Side-chain changes in a minibinder against RsfS

The target was the ribosomal silencing factor RsfS from Clostridia.

Target sequence: MDQKAIALAAAKALDAKRGKDIVVLKVDEMTVITDYMVIATGRSVPQVKALAENVEEELAKLDLFARRREGVNEGHWCILDYGDVMVHIFHEQDREYYQLERLWSNGTNEVEFESDGNETSAEE

Starting binder sequence: MSEKEIEEFLKKASARIYKYVKENGEDEEDFIKSFVKYFRVIYYQASGEDASDEEIEKIFLKIFEQQ

The two are predicted to dock like this:
Amino acid sequence: MDQKAIALAAAKALDAKRGKDIVVLKVDEMTVITDYMVIATGRSVPQVKALAENVEEELAKLDLFARRREGVNEGHWCILDYGDVMVHIFHEQDREYYQLERLWSNGTNEVEFESDGNETSAEE
Amino acid sequence: MSEKEIEEFLKKASARIYKYVKENGEDEEDFIKSFVKYFRVIYYQASGEDASDEEIEKIFLKIFEQQ
């Protein structure tokens, strides 16, 4: 499965649980850390945790497993590292504090992501 | 990865971050402390090992000196 498809699947999983301000950045020409960064916001600690868990659940259906998880139990800045894709989920206050995309956005590397808007996240 | 290969990866992985810190006049130690979780993920990518916040701070301050 190509790296862009993995990033978009993660973004879809975040959207399905009503993640906010979902941004997908192509960073493969900027760093060796990963090829894509997916960044999203949750409005509460429980939602940040639920967003992280849904990404893990949905990607597990594709036989993809994070090799490192940071901050999921705290619910303020969660990092799920899939190698070619790195997922960042922030509590709203932490998104504003860290502004991680300033480090990795150059104004031209945002991948367009379309929310389906059909409420496919009717489940938890 | 050998220790030498790990150090080379950490240098490469930190290069853009280091440039950002310098260009914005950020304090290197304070930035690394604030972003320690992120740097721990990078360390794990290279080494396969976990590390304490204090160890990560020490490791990446050394890496920043080599930039």

All structures and effects on binding described here were computed, not measured.

The first step, A13Q with R16K, was predicted to give a poorer binder than the starting design, which remained the baseline. Q13 kept alanine's contact with target I33 and added a hydrogen bond to T31. R16 had lain against target M30 and W104 and hydrogen-bonded to the L103 backbone, whereas K16 kept only W104. These losses, or the extra bulk at position 13, may have outweighed the new bond.

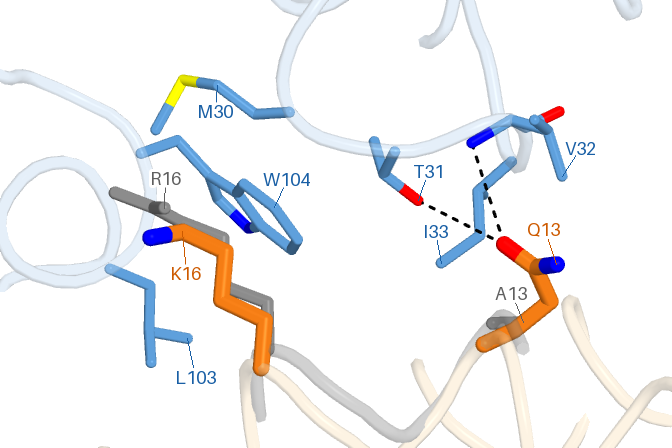
Binder changes R16K and A13Q near target M30, T31, I33, L103 and W104, with old side chains gray, new ones orange and target residues blue. Dashes in these pictures mark polar contacts in a single prediction; the discussion ignores those that don't recur across predictions.

After A13V and V41K, the predicted affinity was far lower. A13 had touched target I33, and V41 had sat against target E70, I79 and D81. The variant could not be placed reliably. Despite the nearby acids, burying a long, charged lysine beside I79 may have been costly.

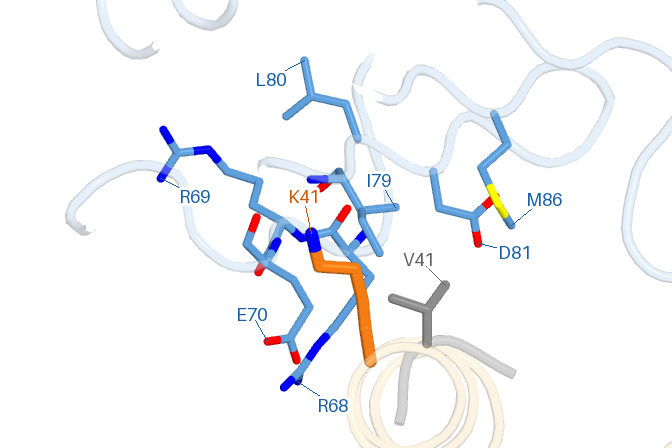
V41K overlaid on the baseline pose, near target E70, I79 and D81.

F9Y with K37A was expected to impair binding severely. Y9 lost the contact F9 had made with target V32. K37 had leaned on target E70, W77 and I79, formed a salt bridge with E74 and hydrogen-bonded to the W77 backbone; the much shorter alanine only grazed E70. The binder also shifted, and its Q45 lost a hydrogen bond to target D81.

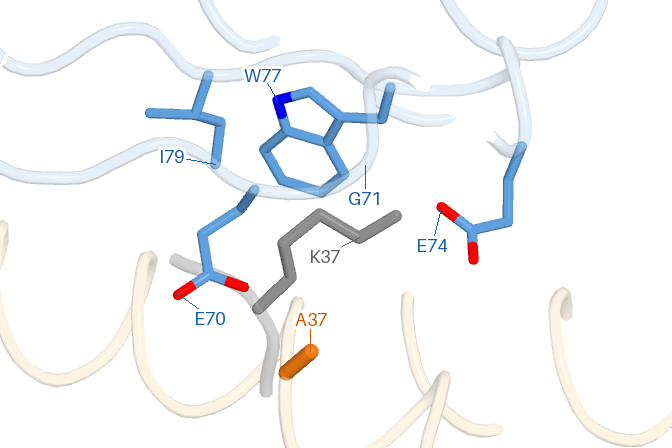
K37A near target E70, E74, W77 and I79.

K12L and Q45W were modelled as making a much poorer binder than the baseline. K12 had rested on target V32, while Q45 had hydrogen-bonded to target D81 and the I33 backbone. No dependable structure emerged, but a bulky indole would be unlikely to reproduce the bonds of glutamine's amide, which can both donate and accept them.

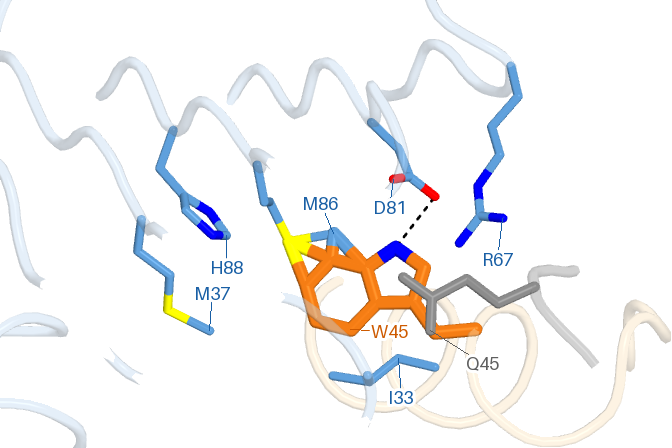
Q45W near target I33, M37 and D81.

After F35L and Y38S, the computed affinity fell sharply. F35 had contacted target W77 and Y98, and Y38 had nestled among target W77, I79, H88 and W104, hydrogen-bonding to W104. The new arrangement was uncertain, but removing both rings presumably left this largely aromatic surface poorly covered.

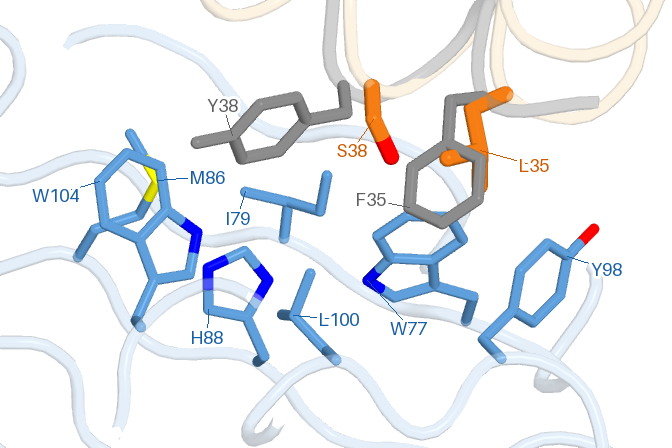
Y38S and F35L overlaid on the baseline pose, near target W77, H88, Y98 and W104.

F9Y with F35N was predicted to weaken binding greatly. Y9 again found no stable partner, and binder K12 also lost target V32. The small, polar N35 only brushed target Y97 and Y98, in place of phenylalanine's packing against W77 and Y98. Both interface helices thus appeared to give up nonpolar contact.

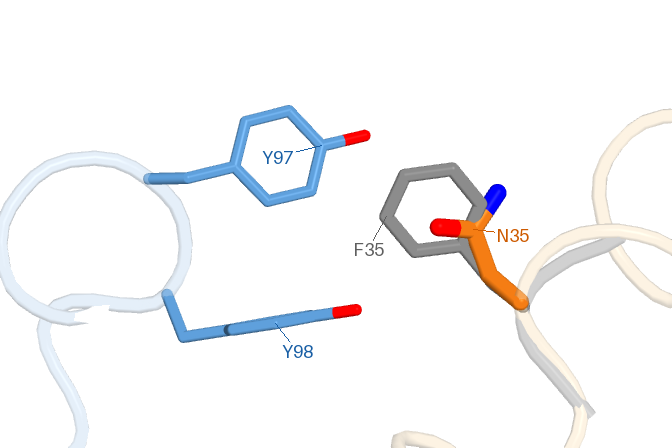
F35N near target Y97 and Y98, with the old binder overlaid on the new pose.

Y38I and D50L were expected to produce a far weaker binder. The pair removed the ring lying between target W77 and W104 and the charge that had paired D50, in a binder loop, with target R68. Neither aliphatic replacement could supply the former polar bonds, although the modelled complex was too uncertain to show what remained.

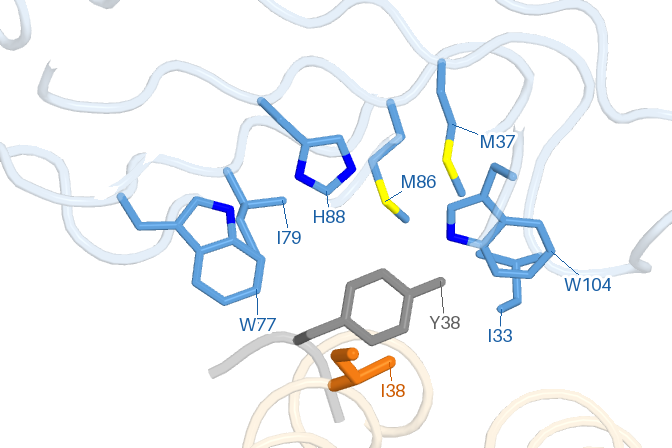
Y38I overlaid on the baseline pose, near target W77, I79, H88 and W104.

After A13I and Y44D, the expected affinity was much lower, and no reliable binding mode was found. Isoleucine may have crowded target I33, where alanine had fitted. Y44 had lain against target R68; aspartate offered a complementary charge but lacked the broad face that a ring presents to arginine.

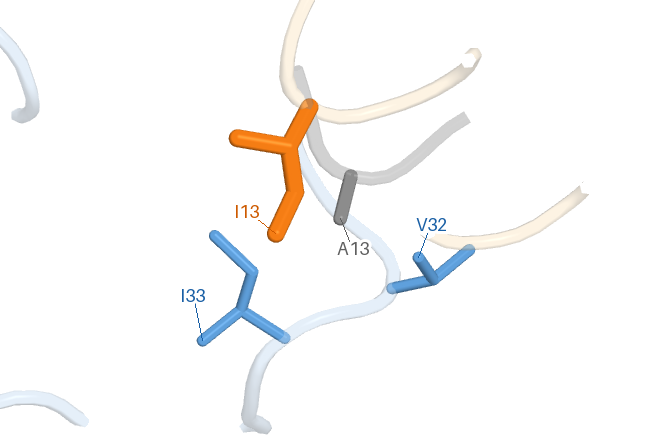
A13I overlaid on the baseline pose, near target V32 and I33.

V41F with Y44R was computed to impair binding severely. The variant's contacts could not be established. Phenylalanine may have been too large for valine's place against target E70, I79 and D81, while R44 would have put a positive charge where tyrosine had met the positive target R68.

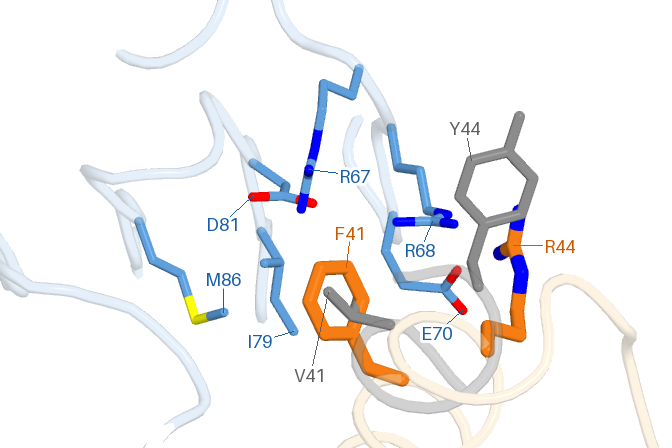
V41F and Y44R near target R68, E70, I79 and D81.

F35T and Q45T were predicted to give a much poorer binder than the baseline. Neither threonine held a consistent contact, so packing against target W77 and Y98 disappeared along with the hydrogen bonds to I33 and D81. Binder I17 also parted from target W104. Threonine was plausibly too short at both sites, despite its ability to hydrogen-bond.

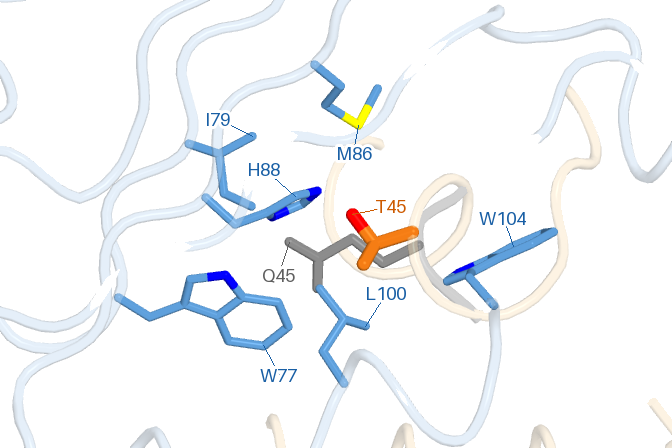
Q45T with target W77, I79, M86 and H88, with the old binder overlaid on the new pose.

After R16L and F35V, the predicted affinity dropped steeply, and the binder's placement was unresolved. Leucine's side chain could not replace the hydrogen bond from R16 to the target L103 backbone, and valine offered less surface than phenylalanine to target W77 and Y98. Hydrophobic character alone seemed insufficient for this pair.

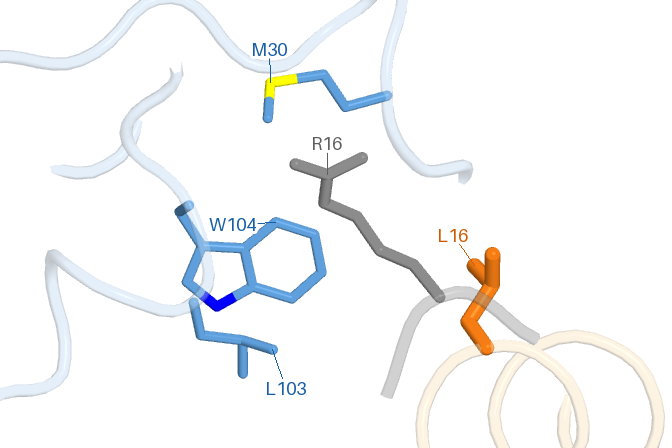
R16L overlaid on the baseline pose, near target M30, L103 and W104.

I42V with Y44D was predicted to reduce binding greatly. The first change shortened a side chain that had touched target I33, and the second again removed the ring beside target R68. No trustworthy pose was obtained. Y44D had now featured in two large predicted losses, although never alone.

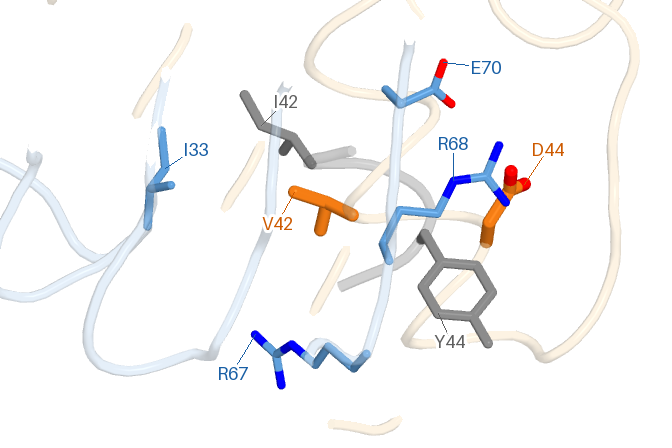
I42V and Y44D overlaid on the baseline pose, near target I33 and R68.

A13M and R16Y were expected to yield a poorer binder than the baseline. M13 reached target V32 as well as I33, and Y16 preserved arginine's contacts and backbone hydrogen bond while adding packing against target L103. Binder F35 and Y38 gained target L100 and M86, respectively, though binder K12 lost V32. These mostly richer contacts did not explain the decline.

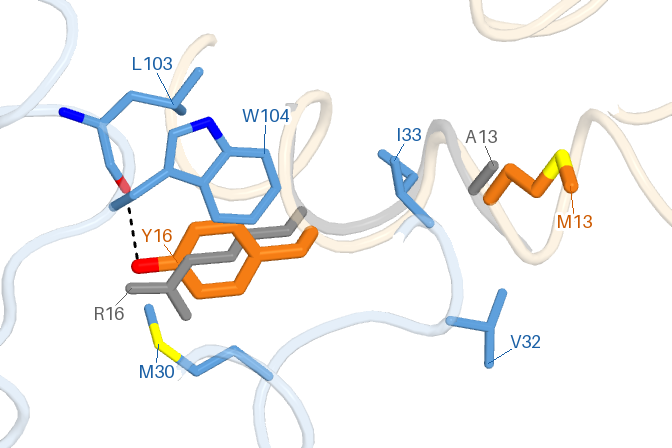
R16Y and A13M near target M30, V32, I33, L103 and W104.

After A13F and Y38G, the computed affinity was far lower, leaving the starting design as the baseline. The complex could not be modelled with confidence. Glycine presumably emptied the space that tyrosine had filled among target W77, I79, H88 and W104, while the ring replacing alanine may have collided with target I33.

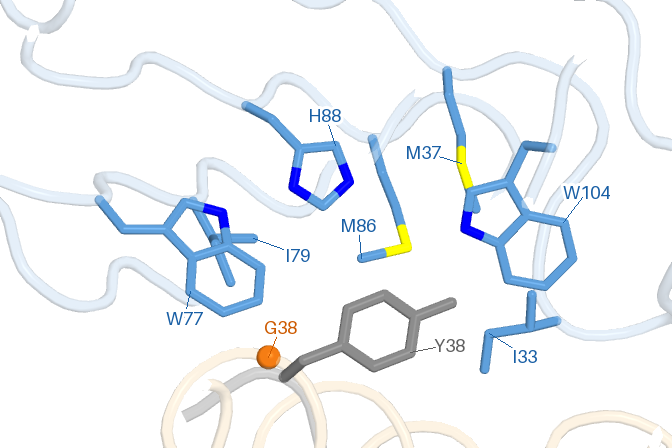
Y38G near target W77, I79, H88 and W104.

I17L with F35Y was predicted to improve binding, and both changes entered the baseline. Y35 retained the ring contacts with target W77 and Y98, reached L103 and hydrogen-bonded to the Y98 backbone. Binder Y38 also gained target M37. L17 only skimmed target W104, whereas I17 had packed against L103 and W104. The contacts suggested a benefit from adding a hydroxyl while keeping the ring, but neither change was tested alone.

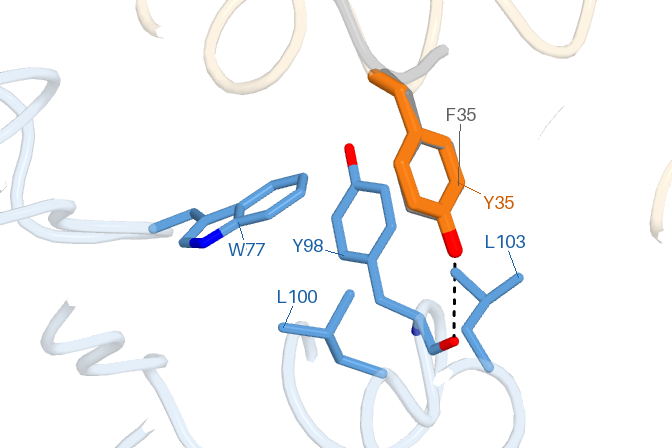
F35Y near target W77, Y98, L100 and L103.

K37Q and Y44I were modelled as giving a far poorer binder than the new baseline, and were discarded. In that baseline, K37 lay against target E70 and formed a salt bridge with E74; Q37 instead hydrogen-bonded to the target W77 backbone. I44 kept tyrosine's contact with target R68 and bonded to R67 through its own backbone, while binder Y38 lost target M37. The new bonds may not have offset the lost packing and the missing ring at position 44.

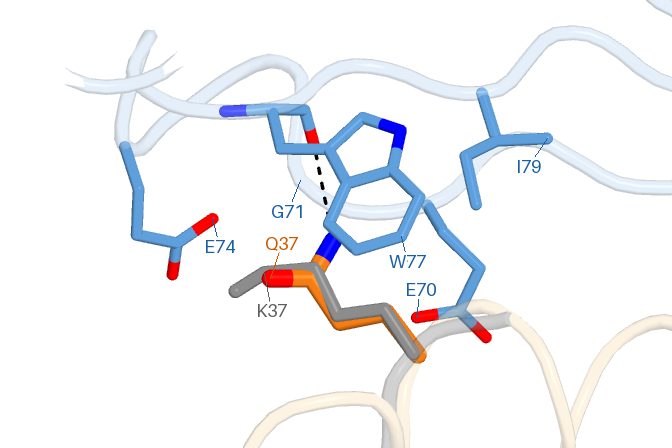
K37Q near target E70, E74 and W77.

After K37P and Y38F, the predicted affinity was higher, and both changes were carried forward. P37 gave up the salt bridge to target E74 but kept E70 and added packing against W77, an aromatic partner well suited to proline's ring. In the baseline, Y38 had touched target I33, M37, W77, I79, M86 and H88 but no longer hydrogen-bonded to W104. F38 kept all these neighbors and packed against W104 too, suggesting that this mostly nonpolar pocket did not need the hydroxyl. The two contributions could not be separated.

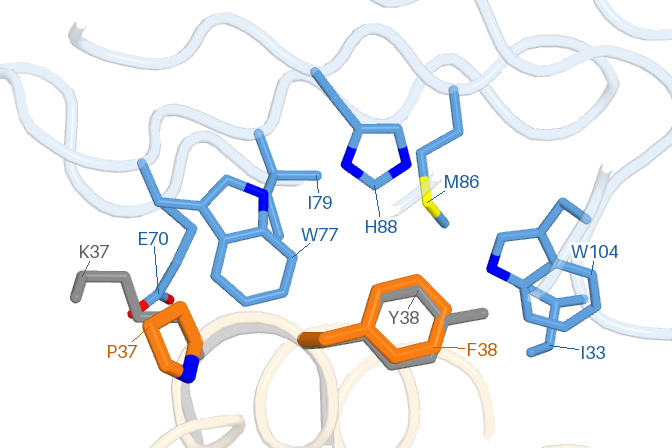
Y38F and K37P near target E70, W77, I79, H88 and W104.

K12M with Y35Q was expected to impair binding severely, so the baseline was retained. K12 had touched target V32, and Y35 had covered target W77, Y98 and L103 while bonding to the Y98 backbone. The variant's position was uncertain, but glutamine, although able to hydrogen-bond, probably could not replace the ring's surface.

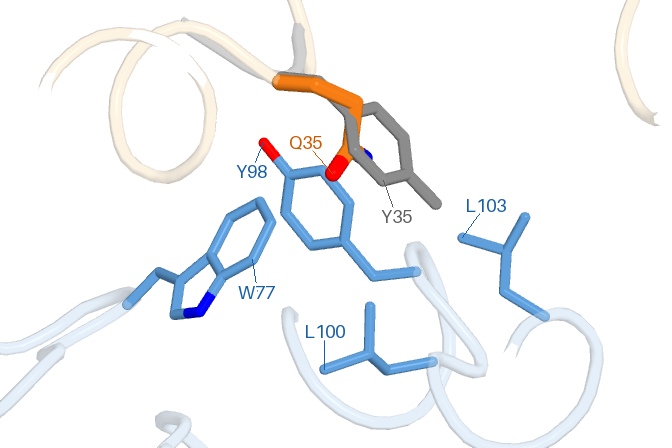
Y35Q overlaid on the baseline pose, near target W77, Y98 and L103.

The best design carried I17L, F35Y, K37P and Y38F. It was predicted to bind far better than the starting design, through a confidently modelled interface.

Final binder sequence: MSEKEIEEFLKKASARLYKYVKENGEDEEDFIKSYVPFFRVIYYQASGEDASDEEIEKIFLKIFEQQ

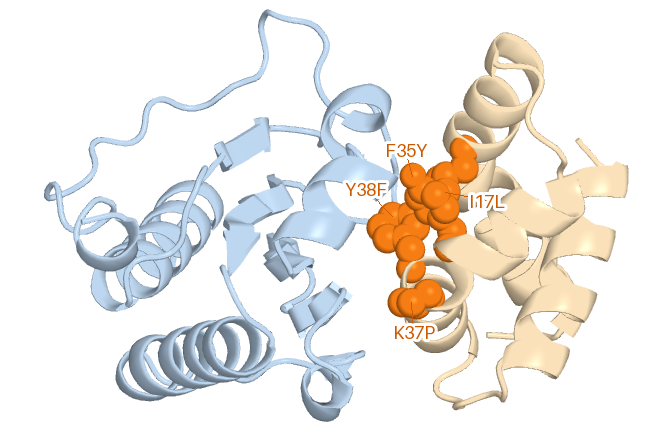
The final complex, with the target pale blue, the binder pale orange and the side chains that differ from the start as orange spheres.

Overall, the predictions favored two aromatic residues on the binder's second helix: tyrosine at 35 against target W77, Y98 and L103, and phenylalanine at 38 in the pocket around target W77, I79, H88 and W104. Every variant lacking either ring fared far worse. The favored helix also carried proline at 37 against target W77, a compact valine at 41, isoleucine at 42, tyrosine at 44 beside target R68, and glutamine at 45 bonding to target D81 and the I33 backbone. Binder R40 and D50 supplied salt bridges to target E70 and R68, respectively. On the first helix, F9, K12 and a small A13 covered target V32 and I33, while R16 bonded to the target L103 backbone. The predictions disfavored variants with larger residues at 13 or 41, tyrosine at 9, a charge at 44 or the loss of glutamine at 45, although all changes came in pairs and each single-position preference remained an inference.